# Fitting a minibinder to a helix and loop of a DUF3168 protein

A protein surface with exposed backbone and flexible polar side chains poses a chemical problem: a binder has to replace the water it displaces with hydrogen bonds of its own while finding enough nonpolar surface to bury. The site on this DUF3168 domain-containing protein from Nitratidesulfovibrio combined a largely polar helix face with a stretch of loop and strand carrying arginines, prolines and a phenylalanine. All structures and binding outcomes described here were computed, not measured.

Target sequence: MSGVDFEQVMQAALAADAGVAGIVSRRIFPLSAPKGAPLPFITYQRVSGAPEAVLDGDAPCERISIQIDAWAKTYAEAKRLAKAVRGVMTGAEFAAELDEDRDLSDEEARVCRVSMDFIVWA

Starting minibinder: SEKLVKKFEEYIKGKSEAQRAFFEFQFLQMKDMFEAILEEGDEEAAADYREDQLEQYKQSPVMQEFVDFLKENGEEVEDFLEELAEKAKAKAAQ

The two are predicted to dock like this:
């Protein structure tokens, strides 16, 4: 799957999931949310770094590392959104591996965030 | 306005199903967010949101084609957003 094609397919899958859409509606943004975007929302970005070398030289594949953040006013809401996102990403379409997640607060914004790092082989 | 919608439908014609879904999402998101900001703020807040949104999209490779569409159809986009703003004013006056 080429560069931006994965992110377009991923966003479409997140947007189509009733659990995710029921929480964020269409508030799914690449990189960051514009000023004034109401909570809750999702942001995503491909993590910068050198792609891992193909370990099996016969079948090239790309190791995609992508960060998806679930943003909400409360911790419980952020965790609920993160669970819905994780369900989509680890499901049959992407079979993503959750590499790490972090529960964060942004003192300046007074908002809760669950940040998830997924590994997808495409 | 219907002009922008028709131009958008023609723009995404022939794209893959995933690409069409992605761009339709962006179009509807633009509308939804502009309307939501107008409900809680004013026209200045909505304009600030719009400028910030466009600047952020320019930094995202996945958004480049959508940005190009918006730039190519700038007058129609402005007319569309002005219509949304006028509807918000009429609603607030009730």
């Amino acid at each position: 799957m080429s560069g931006v094609d994965f992110e377009q397919v991923m966003q479409a899958a997140l947007a189509a999931d009733a659990g995710v859409a029921g929480i964020v509606s269409r508030r799914i943004f690449p990189l960051s949310a514009p000023k004034g975007a109401p909570l809750p929302f999702i942001t995503y970005q491909r993590v910068s770094g050198a792609p891992e070398a193909v370990l099996d030289g016969d079948a090239p594949c790309e190791r995609i590392s992508i960060q998806i953040d679930a943003w909400a006013k409360t911790y419980a809401e952020a965790k609920r959104l993160a669970k819905a996102v994780r369900g989509v990403m680890t499901g049959a379409e992407f079979a993503a591996e959750l590499d790490e997640d972090r529960d964060l607060s942004d003192e300046e914004a007074r908002v809760c965030r669950v940040s998830m790092d997924f590994i997808v082989w495409a | 306005s219907e002009k922008l919608v028709k131009k958008f439908e023609e723009y995404i014609k022939g794209k893959s199903e995933a690409q069409r879904a992605f761009f339709e999402f962006q179009f509807l998101q633009m509308k939804d967010m502009f309307e939501a900001i107008l409900e809680e703020g004013d026209e200045e807040a909505a304009a600030d949101y719009r400028e910030d949104q466009l600047e952020q999209y320019k930094q995202s490779p996945v958004m480049q084609e959508f940005v190009d569409f918006l730039k190519e159809n700038g007058e129609e986009v402005e007319d569309f957003l002005e219509e949304l703003a006028e509807k918000a004013k009429a609603k607030a006056a009730q």

The 94-residue binder initially laid its second helix across the target's Q8, Q11 and R26–F29. Its third helix followed target residues S32–K35, and the start of its fourth met V4, E7 and P30. Each trial was compared with the working design, the best one up to that point.

## Trial 1: K15→L/K31→E

K15→L/K31→E was predicted to bind much worse. Neither position held a steady target contact before or after. Binder Q53 left the target's P34 and binder Q56 rearranged at S32, but these shifts hardly explained so large a loss. Removing two positive charges may have altered the binder's electrostatics or fold. The starting sequence remained the working design.

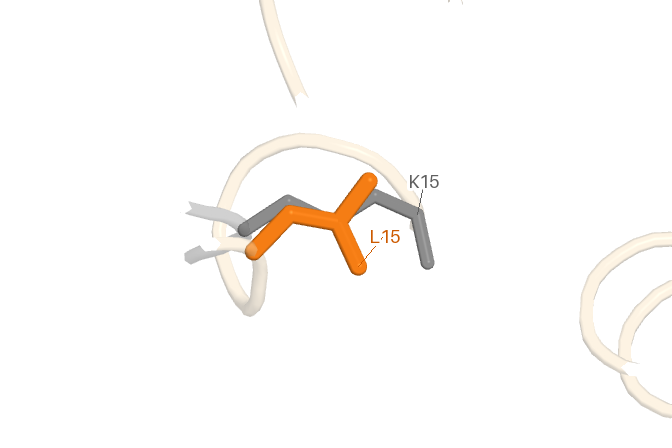
K15→L, with no target residue near enough to draw; close-ups show old side chains in gray, new ones in orange and target residues in blue. Dashes in these pictures mark polar contacts in a single prediction; the description keeps to bonds found in a majority of the models.

## Trial 2: Q56→D/V62→N

Q56→D/V62→N was computed to be unfavorable and was dropped. The shorter D56 still hydrogen-bonded to the target's S32 but no longer reached the A33 backbone. N62 bonded to target Q8 and Y44 while giving up the valine's packing on V4, Q8 and P30. The new polar contacts perhaps failed to repay the lost burial.

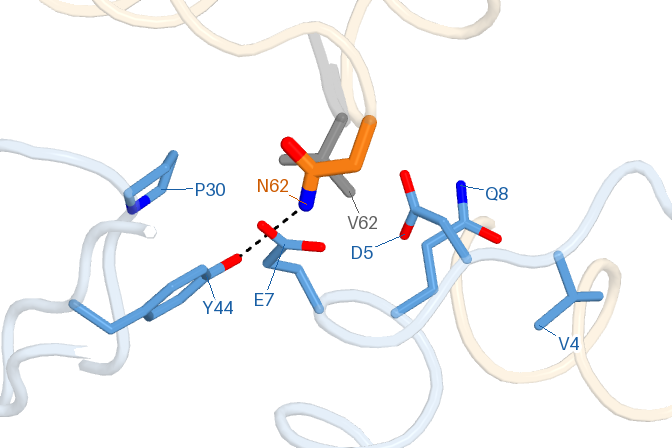
V62→N among target residues V4, E7, Q8, P30 and Y44.

## Trial 3: D52→G/P61→N

D52→G/P61→N was predicted to be harmful and was not kept. D52, in the third helix, had lain against the target's K35 and bonded to its backbone; glycine did neither, and tends to weaken helices. Replacing P61 removed a glancing contact with target V4 and may have loosened the start of the fourth helix.

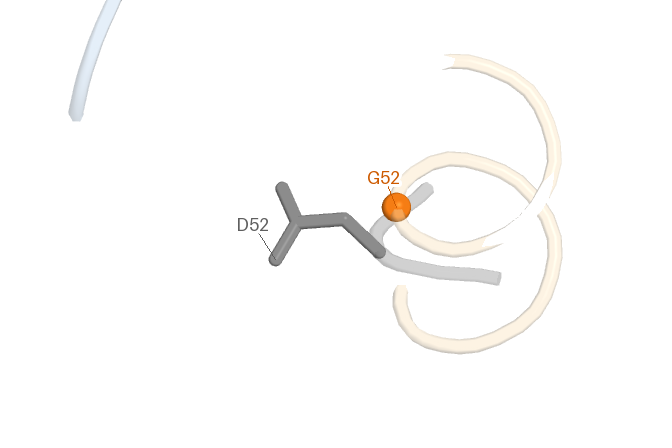
D52→G, with the old binder laid onto the new pose and no target residue close enough to draw.

## Trial 4: L28→Y/S60→V

With L28→Y/S60→V, the binder was predicted to bind worse, so the working design stood. Y28 still rested on the target's R26, and V60 on P30 and L31. However, binder Q56 lost its bond to the target's A33 backbone. A branched valine in the loop after the third helix might have disturbed that region, though the tyrosine could also have contributed.

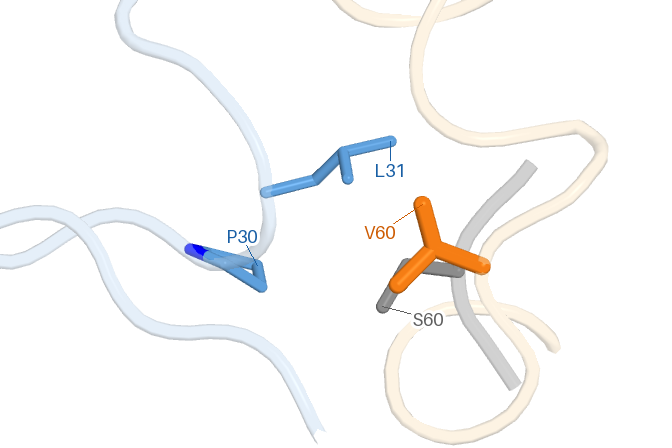
S60→V beside target P30 and L31.

## Trial 5: L28→E/Y49→W

L28→E/Y49→W was predicted to be harmless, but offered no gain and was set aside. Glutamate packed against the target's R26 as leucine had, without a salt bridge. W49 lost the tyrosine's contact with target P34, suggesting that this contact was dispensable, at least alongside E28.

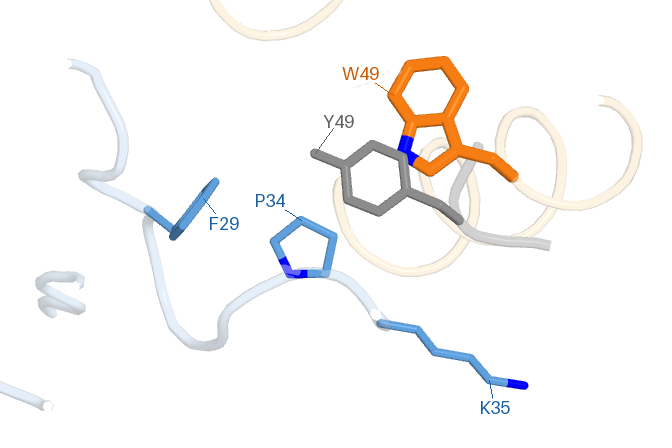
Y49→W near target F29, P34 and K35.

## Trial 6: F22→Y/F25→N

F22→Y/F25→N was computed to be strongly unfavorable and was discarded. On the second helix, F22 had covered the target's Q8 and Q11, while F25 spanned Q11, A15, R26 and I28. Making both more polar may have weakened this patch, but the mutant could not be placed reliably enough to read its contacts.

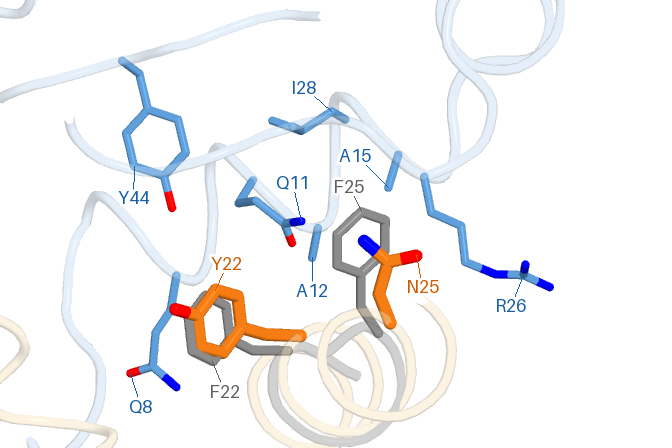
F22→Y/F25→N with target Q8, Q11, A15, R26 and I28.

## Trial 7: F27→Y/Q29→N

F27→Y/Q29→N was predicted to bind far worse and was rejected. Binder F27 had no steady target contact, whereas Q29 had bonded to the backbone of target R26 and I28 and packed on F29. Asparagine, one methylene shorter, might not reach that backbone, although the modelled complex was too uncertain to tell.

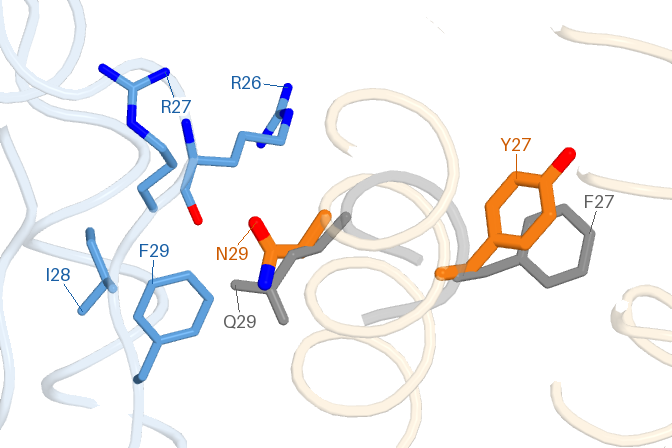
F27→Y/Q29→N alongside target R26, R27, I28 and F29.

## Trial 8: Q26→S/Q29→I

The pair Q26→S/Q29→I was predicted to be harmful and was left behind. Binder position 26 only grazed the target's Q11 with either side chain. I29 packed on target R26 and R27 but could not supply the glutamine's hydrogen bonds. Together with trial 7, this suggested that the exposed backbone needed a polar partner of sufficient reach.

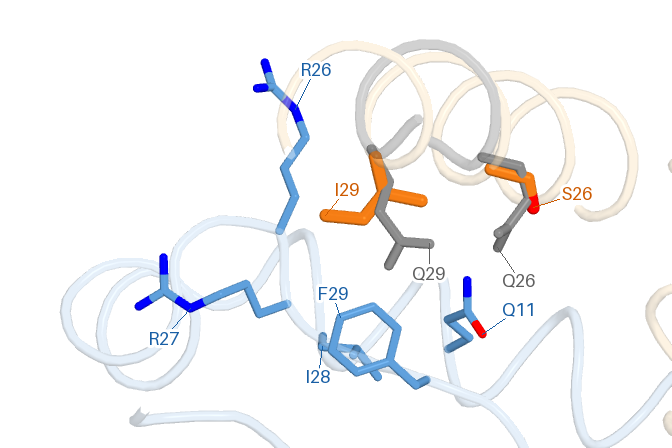
Q26→S/Q29→I facing target Q11 and R26–F29.

## Trial 9: F25→V/D32→S

F25→V/D32→S was computed to be unfavorable, leaving the working design unchanged. Valine retained only the target's A15 from the phenylalanine's broad footprint. Serine at binder position 32 lost the aspartate's salt bridge to target R26. Both mutations withdrew from that arginine, and their costs could not be separated.

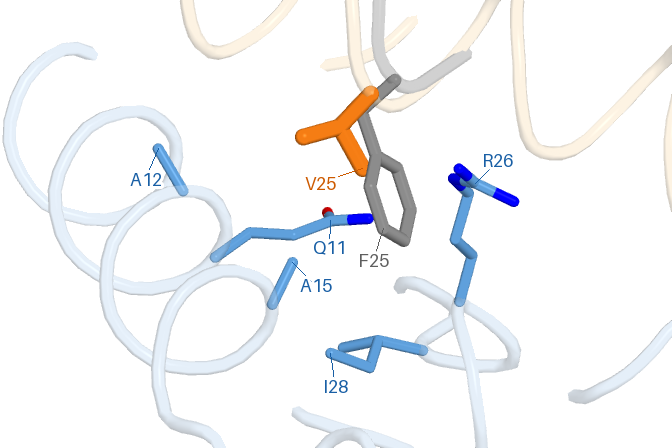
F25→V opposite target Q11, A15, R26 and I28.

## Trial 10: F22→V/Q56→H

A binder carrying F22→V/Q56→H was predicted to bind worse and was not retained. V22 touched the target's V4 and Q8 but left Q11. H56 bonded to the backbone of target P30 and S32, replacing the glutamine's bonds to the S32 side chain and A33 backbone. Binder V62 and M63 both came off target P30, hinting at poorer seating overall.

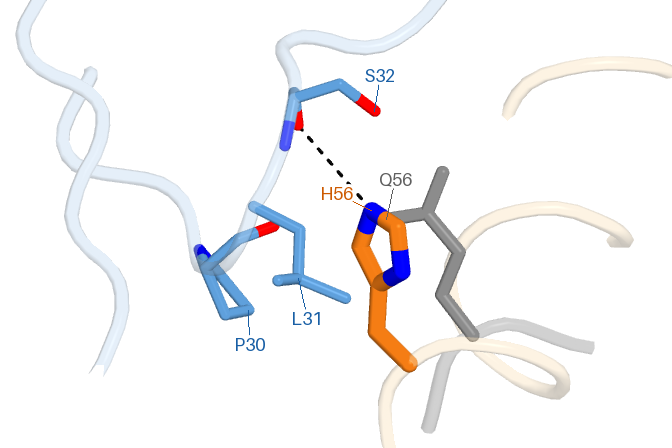
Q56→H by target P30, L31 and S32, with the old binder laid onto the new pose.

## Trial 11: F25→N/M33→L

F25→N/M33→L was predicted to bind better and became the working design. N25 kept only the contact with target R26. L33 exchanged the methionine's contacts with target R27 and P38 for P34 and G36, retaining A37, while binder Q56 gained the target's S32 backbone and P34. A closer fit to this loop may have outweighed the lost aromatic packing. Since N25 also appeared in trial 6, either Y22 was the main problem there or L33 compensated here.

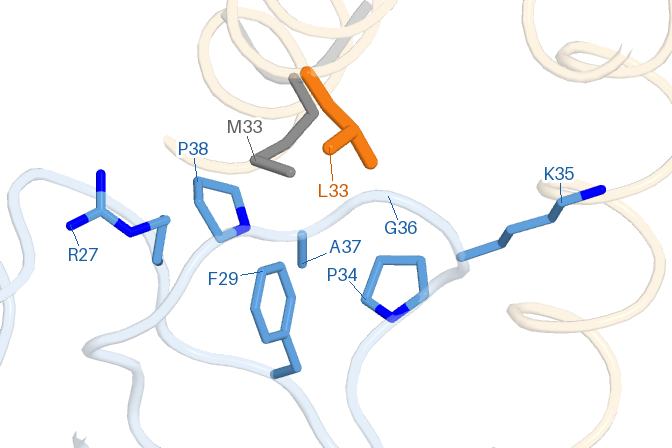
M33→L against target R27, F29 and the P34–P38 loop.

## Trial 12: E44→K/Y57→F

E44→K/Y57→F was computed to be roughly neutral and was not adopted. Neither third-helix position steadily touched the target in either form, consistent with the small effect of reversing a charge and removing a hydroxyl. Binder V62 regained packing on target Q8 without evident benefit.

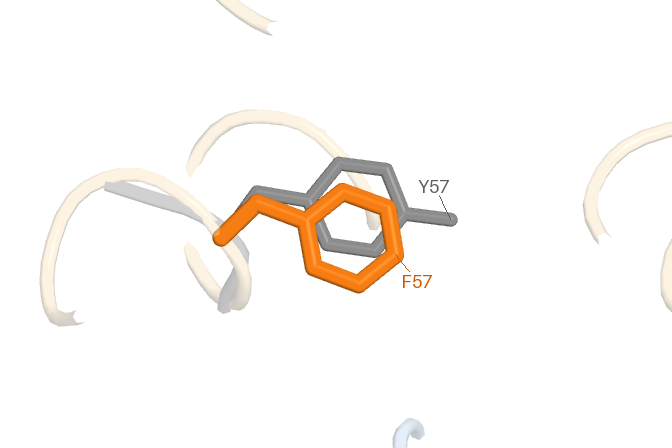
Y57→F, with no target residue within drawing range.

## Trial 13: Y57→F/F80→V

Y57→F/F80→V was predicted to be harmful and was dropped. Neither position made steady target contact. Binder Q19 and F23 gained contacts on the target's helix, but Q56 lost a bond to target S32, S60 left L31 and M63 left P30. Because F57 had been tolerated in trial 12, suspicion fell on V80, whose smaller side chain may have loosened the fifth helix's packing within the binder.

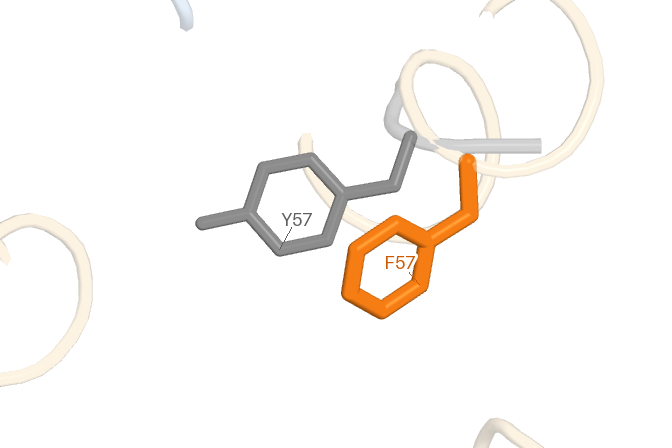
Y57→F, without any target residue close enough to show.

## Trial 14: S16→P/Q53→Y

S16→P/Q53→Y was computed to be favorable, and both mutations entered the working design. Neither new residue steadily contacted the target. Elsewhere, binder L33 gained target F29, Y57 settled on P30, and the V62 backbone bonded to Q8, while S60 left P30 and L31. Proline may have stiffened the loop before the second helix, or tyrosine may have adjusted helix packing; neither was tested alone.

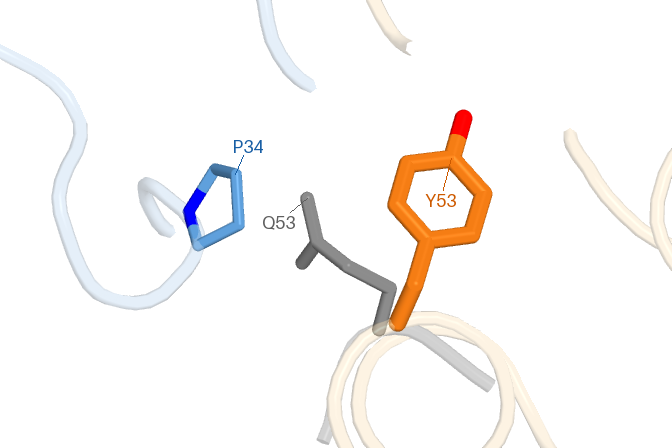
Q53→Y near target P34.

## Trial 15: E44→K/Y57→F

On this new background, E44→K/Y57→F was again predicted to be harmless, with no real gain, and was not kept. Binder K44 stayed clear of the target. F57 preserved the tyrosine's packing on target P30 and added P34. Aromatic rings pack well against proline, and the hydroxyl appeared unnecessary.

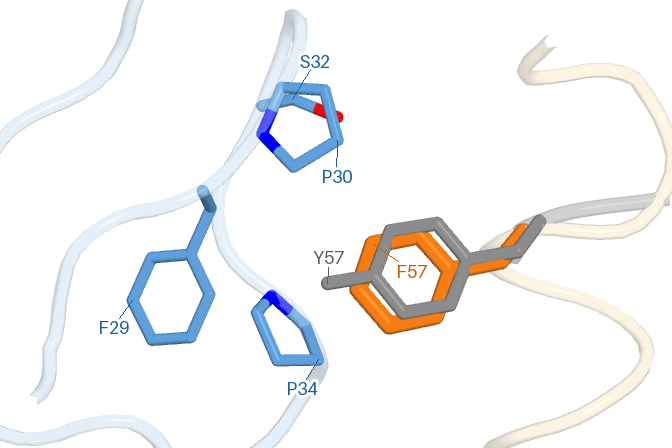
Y57→F among target F29, P30, S32 and P34.

## Trial 16: Q19→S/D52→E

Q19→S/D52→E was predicted to bind worse and was discarded. Early in the second helix, Q19 had hydrogen-bonded to the target's D5; the shorter serine bonded to Q8 instead. E52 lost what had become a marginal contact with target K35. Binder V62 also lost target V4 and its backbone bond to Q8, so the cost may have come from rearrangement along the target's helix.

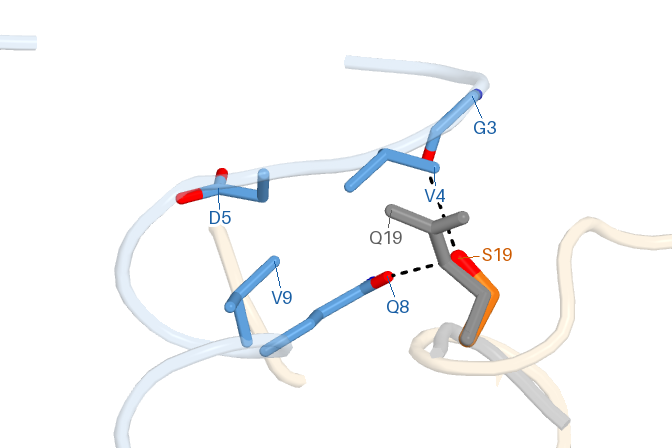
Q19→S beside target V4, D5, Q8 and V9.

## The resulting design

The best design came from trial 14 and carried S16→P/F25→N/M33→L/Q53→Y. It was predicted to bind far better than the start, with a confidently modelled interface.

Its sequence: SEKLVKKFEEYIKGKPEAQRAFFENQFLQMKDLFEAILEEGDEEAAADYREDYLEQYKQSPVMQEFVDFLKENGEEVEDFLEELAEKAKAKAAQ

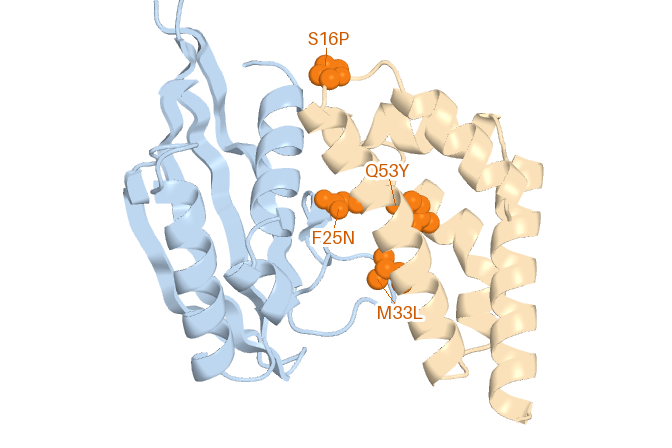
The whole final complex, target in pale blue and binder in pale orange, with side chains that differ from the start as orange spheres.

## What this target wants from a binder

The predictions favored long, neutral hydrogen-bonding side chains facing the target's exposed backbone: binder Q29 for target R26 and I28, and Q56 for S32. Binder D32 paired with target R26, while Q19 and Q26 bonded to target D5 and Q11.

Around these, the favored design placed nonpolar side chains: binder F22 over target Q8 and Q11, L33 on F29 and A37, V62 on V4 and E7, and M63 with an aromatic residue at 57 on P30. Binder L28 lay against target R26, where glutamate also appeared acceptable. A large ring at binder position 25 proved unnecessary in the models when leucine occupied 33.

Because every trial paired two mutations, individual assignments remained inferences. The predictions argued against shortening or replacing binder Q29 and Q56, altering F22, removing the charge at 32 or making 62 polar. They also discouraged treating residues outside the interface as free to change, since shrinking F80 and replacing K15 and K31 together both accompanied losses in predicted binding.